Designing a minibinder against a secreted protein from Bauldia

The target is a secreted protein from Bauldia, or possibly one domain of it.

Target sequence: MMMRKLVSSVALLVMTAPAFAAEPFEGSWAYDCSIPAGDLVPTVIKDGKIVYYESECDIGSVTPVGTAGQAWKVTASCAGEGETWDRNMMLAVEVGNEGEPVQLIEVDLDAGYVVANRRCGD

The starting binder has 64 residues: MKKLYDKYTFENFLELMEEIVEINPDMKDALIRAMFALAAIWRDDPEFLFENLEEVYEAGKKNQ

Folding the sequences together gives this model.
Amino acid sequence: MMMRKLVSSVALLVMTAPAFAAEPFEGSWAYDCSIPAGDLVPTVIKDGKIVYYESECDIGSVTPVGTAGQAWKVTASCAGEGETWDRNMMLAVEVGNEGEPVQLIEVDLDAGYVVANRRCGD
Amino acid sequence: MKKLYDKYTFENFLELMEEIVEINPDMKDALIRAMFALAAIWRDDPEFLFENLEEVYEAGKKNQ
């Protein structure tokens, strides 16, 4: 009586992610995300850029603050309406009960101005 | 840069926010909405929070 044992190979697929995960401050942000899409003009942070209604900034440096992963010191080079300027700012993200980003705080350290925006759906 | 506080207590954080609103009342709504996020930064790195909020204050004074 010949018994053949089949050896099951368990292949552990190690999925290497691309080099970068999205930062928590990336996304679409607005004061009121319920405004109809044709009228909504969100701030969009993606691909190293911050896009506003009539201006756009290229992010230069991003320095994490503290250990919670919810705040960053940011520099950027901006252009709009025929002008250019530099920005020095802090970004902070408020997370919800499941750790999802729910609000972005932008602090403009040069103008002395704070904006708080909700995370909109994509 | 002018240092306003030598102790980074929660009471001084609230006072600093009130000073910022006094300089620029138009920021009151934004700072109220930001309270939980700013308080979380205060708990994690109070010196950083104060340095940045004092910079907001000084920039606001400069623009008066």

The site consists of beta strands and neighbouring loops. The target's strands present nonpolar residues such as A71, M90, I105 and V114 alongside polar K73, E94, Q103 and R118, while its loops contribute Y31, V65 to A68, and L109 to A111. The binder meets this surface with its second and third helices. All structures and binding outcomes described here are computed, not measured.

Each design changes the parent sequence, meaning the best sequence so far, and is compared with it.

Design 1. Predicted affinity for the target after V56Q is reduced. In the parent sequence, V56 on helix 3 rests against target G112, whereas the glutamine variant cannot be placed reliably on the target. Glycine leaves the backbone exposed, and a compact nonpolar side chain probably suits that surface better than a longer, polar one. V56 stays.

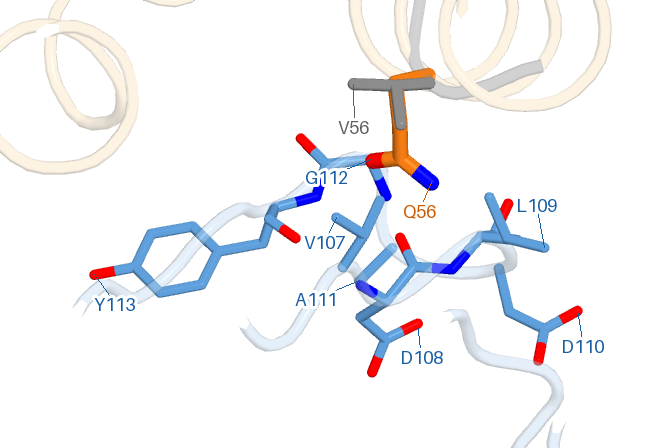
V56Q laid onto the parent's pose near target L109, G112 and Y113, with the old side chain gray, the new one orange and target residues blue. Each close-up shows one of several predicted models, with close polar atoms joined by dashes; a bond that most other predictions lack is treated as absent in the text.

Design 2. As a result of I41N, the binder is predicted to lose affinity. I41 on helix 2 lies against target A71 and M90, and with asparagine no dependable binding arrangement emerges. The likely cost is putting an amide, which needs hydrogen-bond partners, against two nonpolar side chains. Isoleucine is retained.

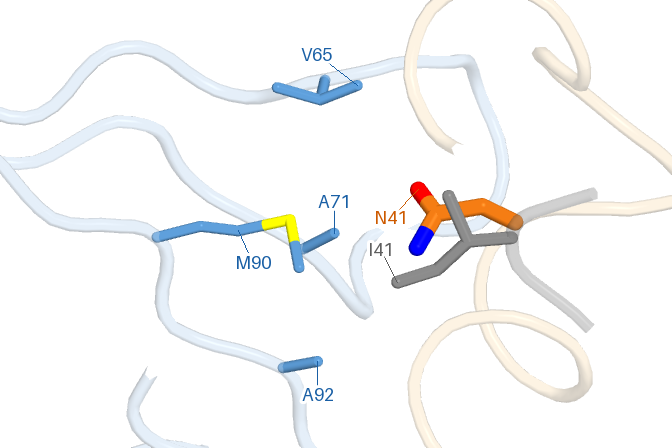
I41N laid onto the parent's pose, with target V65, A71, M90 and A92.

Design 3. With A30H in place, the binder is expected to bind better. Alanine on helix 2 reaches only target V114. Histidine keeps that contact, extends to target Y31 and V115, and hydrogen-bonds to the backbone of target A116. These additions appear to outweigh the loss of a hydrogen bond from binder D44 to the backbone of target A68. A30H enters the parent sequence.

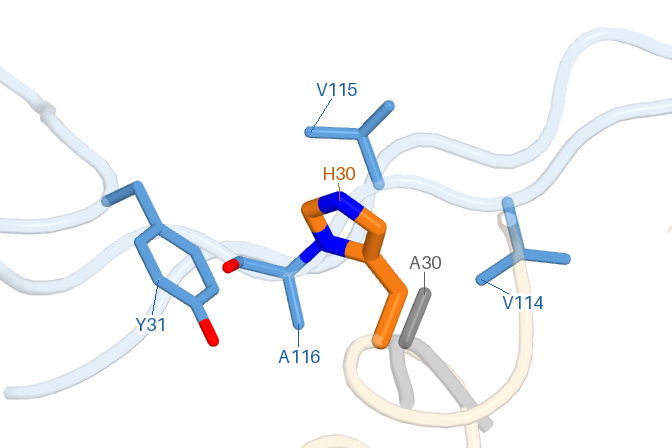
A30H with target Y31, V114, V115 and A116.

Design 4. The substitution F36Y is classed as affinity-enhancing in the prediction. Phenylalanine on helix 2 only grazes target E94, while tyrosine settles against it. A hydroxyl-bearing ring may be a better neighbour for a carboxylate, although no hydrogen bond between them is seen. F36Y is carried forward.

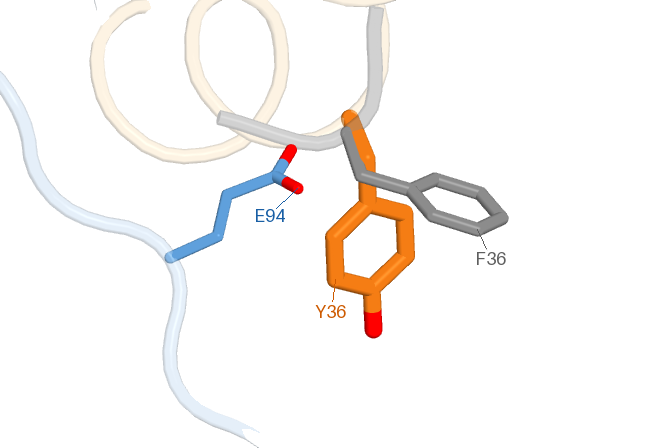
F36Y beside target E94.

Design 5. Consider R33W, which is predicted to hurt binding severely. R33 on helix 2 hydrogen-bonds to the backbone of target Y31 and A116, lies against both residues and target R118, and bonds through its own backbone to target Q103. The tryptophan variant has no trustworthy pose. Its rigid ring probably cannot reproduce the reach and hydrogen bonding of arginine, and the substitution is dropped.

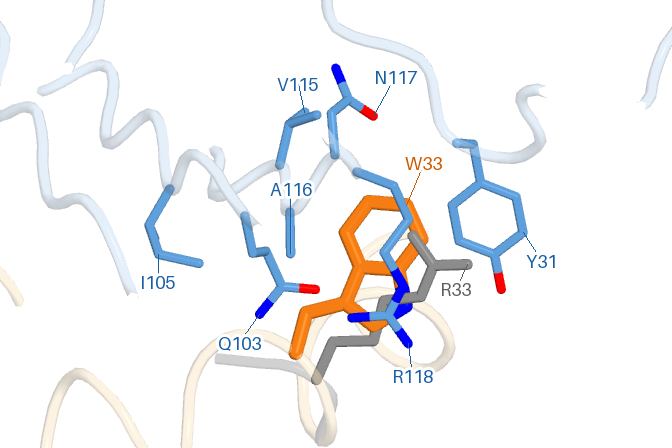
R33W laid onto the parent's pose near target Y31, Q103, A116 and R118.

Design 6. Computed affinity after R33Y is greatly reduced. Tyrosine removes the guanidinium group that bonds to the backbone of target Y31 and A116, and the binder's placement again becomes uncertain. A hydroxyl on a stiff ring seems a poor replacement for several donors on a flexible chain. The parent sequence keeps R33.

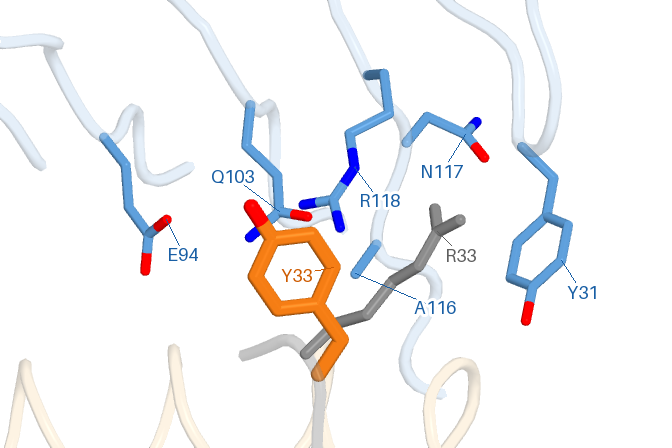
R33Y laid onto the parent's pose near target Y31, Q103, A116 and R118.

Design 7. As a result of H30Y, much of the predicted affinity is lost. Tyrosine still contacts target Y31, V114 and V115, but it merely rests against target A116, where histidine makes a hydrogen bond to the backbone. Binder A37 also loses its packing and its backbone hydrogen bond with target E94. This suggests that the larger ring both misses a polar contact and disturbs the seating of helix 2. H30 stays.

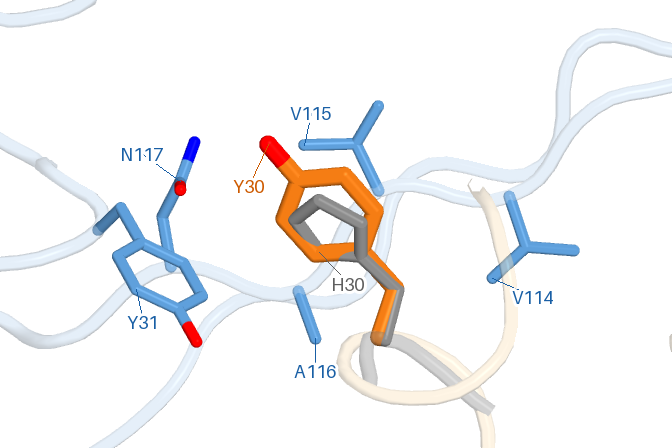
H30Y with target Y31 and V114 to N117.

Design 8. With A34V in place, the binder is expected to bind far worse. A34 on helix 2 sits against target I105, and the valine variant finds no reliable pose. Although valine matches the nonpolar character of isoleucine, the helix may lie too close to the strand to admit a branched side chain. Alanine is retained.

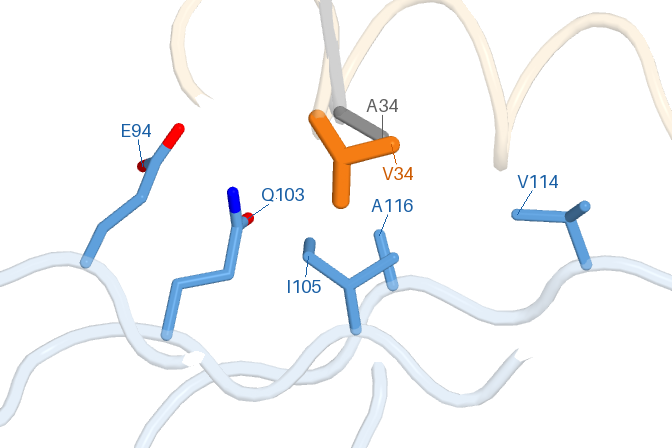
A34V laid onto the parent's pose near target Q103, I105, V114 and A116.

Design 9. The prediction classes R33E as strongly affinity-reducing. Binder R33 lies near the like charge of target R118, so a negative residue might look attractive, yet the glutamate variant cannot be positioned with confidence. Glutamate is shorter and cannot donate hydrogen bonds to the target backbone, which probably matters more than any relief of repulsion. R33 remains.

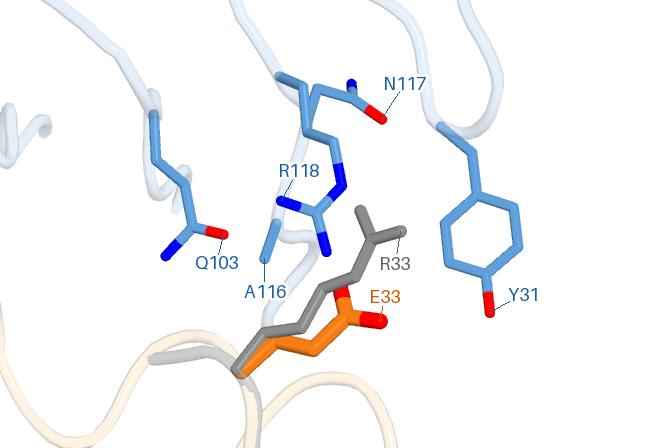
R33E with target Y31, Q103, A116 and R118.

Design 10. Take A34L, which is predicted to weaken binding greatly. The alanine contact with target I105 gives way to an uncertain complex. Leucine branches farther from the backbone than valine but also fares badly, pointing to a general shortage of room at this position. The parent sequence is unchanged.

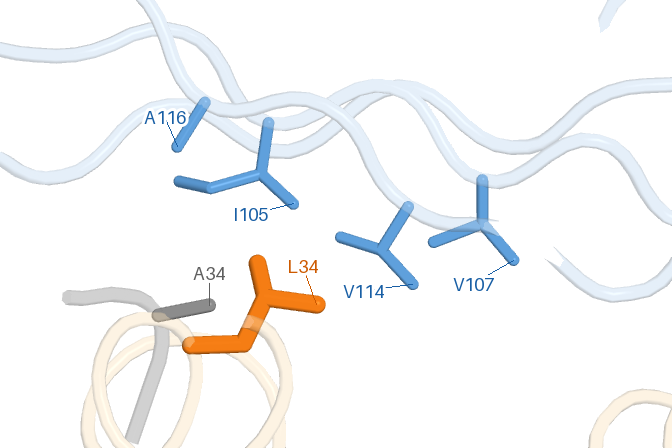
A34L with target I105, V107, V114 and A116.

Design 11. Modelled affinity after N52A is improved. Asparagine on helix 3 presses against target L109, whereas alanine hardly reaches it. Meanwhile, binder V56 gains a contact with target V114. Removing a polar group beside leucine may let the helix settle more favorably, so a smaller side chain can help even as its own contact fades. N52A is carried forward.

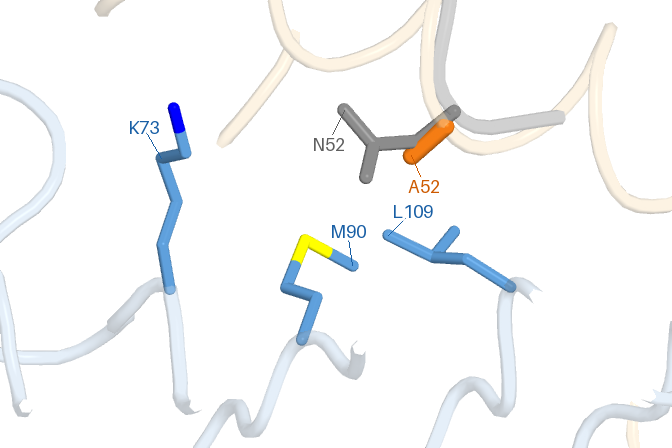
N52A with target K73, M90 and L109.

Design 12. As a result of E55Q, the binder gains predicted affinity. Both side chains lie against target L109 from helix 3, so the contacts do not explain the difference. One possibility is that a neutral amide is easier than a carboxylate to shield from water beside leucine. E55Q joins the parent sequence.

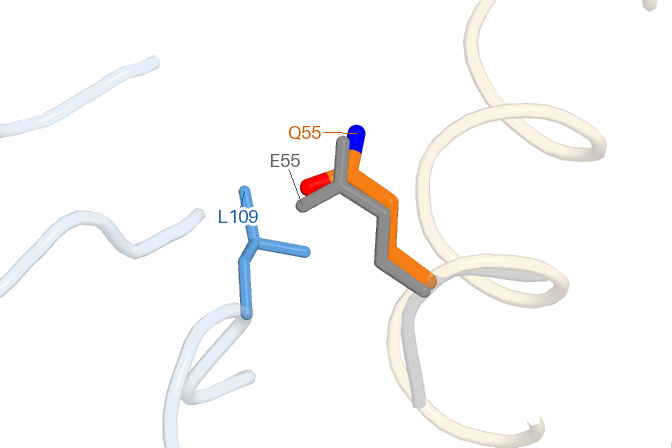
E55Q beside target L109.

Design 13. With I41A in place, the binder is expected to bind worse. Isoleucine covers target A71 and M90, while alanine only brushes A71. Binder L49 picks up a contact with target M90, but apparently does not compensate. Together with I41N, this suggests that the position needs both bulk and nonpolar character. I41 stays.

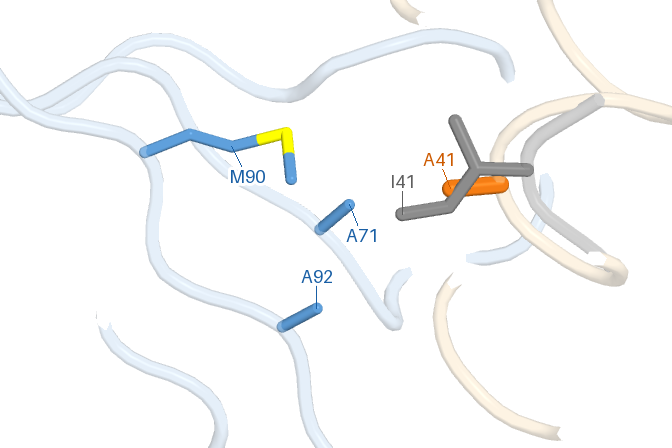
I41A with target A71, M90 and A92.

Design 14. R33Y, now made in the updated parent sequence, is classed as affinity-reducing in the prediction. This time the contacts can be read: tyrosine lies against target Y31 and R118, and its backbone still bonds to target Q103. Gone are the packing against target A116 and the hydrogen bonds to the backbone of target Y31 and A116, supporting the idea that these give arginine its advantage. R33 is kept.

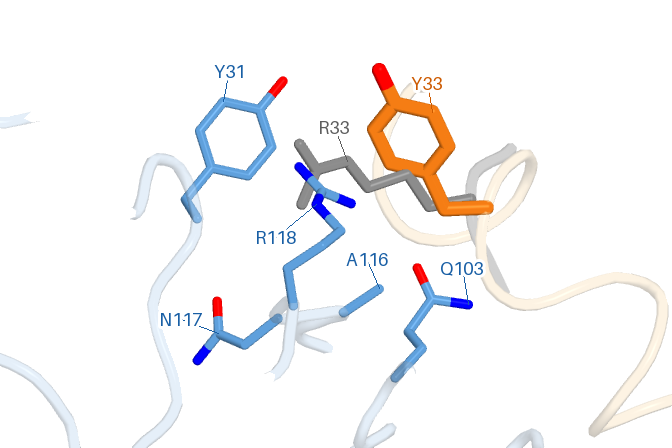
R33Y with target Y31, Q103, A116 and R118.

Design 15. Consider F48Y, which is predicted to help binding. Either ring on helix 3 contacts target V65, K73 and M90. With tyrosine, binder D44 also recovers a hydrogen bond to target T67 that is present in the starting design. The benefit may come from a small shift in seating, since the ring's own partners do not change. F48Y is carried forward.

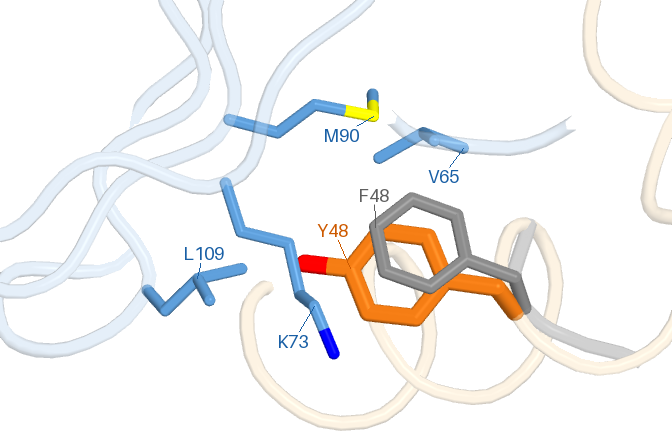
F48Y with target V65, K73, M90 and L109.

Design 16. Predicted affinity after Q55H is about the same. Histidine rests against target L109 just as glutamine does. Their similar performance fits the idea that this position accepts different polar, largely uncharged side chains. The parent sequence keeps Q55.

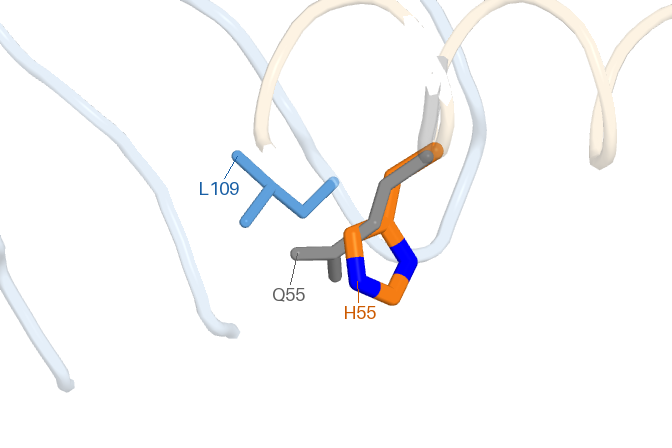
Q55H beside target L109.

Design 17. As a result of N24L, computed affinity is neither appreciably gained nor lost. N24 lies in a binder loop with no consistent target contact, and leucine only skims target G112. Such a glancing contact probably buries too little surface to matter. N24 is retained.

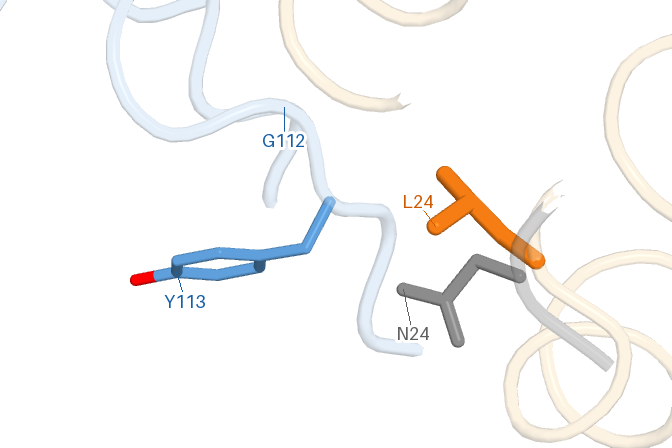
N24L with target G112 and Y113.

The best sequence overall is design 15, which carries A30H/F36Y/F48Y/N52A/E55Q. It is predicted to bind far better than the starting binder, and its interface is modelled with confidence.

Final sequence: MKKLYDKYTFENFLELMEEIVEINPDMKDHLIRAMYALAAIWRDDPEYLFEALEQVYEAGKKNQ

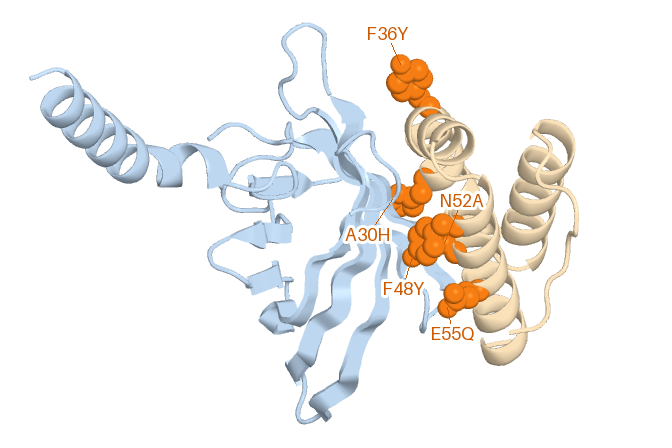
The final complex, with the target pale blue, the binder pale orange and the side chains of A30H/F36Y/F48Y/N52A/E55Q as orange spheres.

The predictions favor a binder whose helix 2 combines close packing with hydrogen bonds to the target backbone. That means histidine at 30 and arginine at 33, both bonding to target A116, with arginine also bonding to target Y31. Position 34 does best with a small alanine against target I105, position 36 with tyrosine beside target E94, and position 41 with a substantial nonpolar side chain over target A71 and M90. Binder M27 and L31 cover target V114, while binder D44 and D45 engage the target loop from V65 to A68, although alternatives at these positions are untested.

On helix 3, the predictions favor tyrosine at 48 against target V65, K73 and M90, alanine at 52, glutamine or histidine at 55 beside target L109, and valine at 56 against target G112 and V114. Binder N63, also unvaried, bonds to the backbone of target A111. The changes to avoid, by these predictions, are tyrosine at 30, aromatic or acidic replacements at 33, added bulk at 34, a small or polar residue at 41, and glutamine at 56.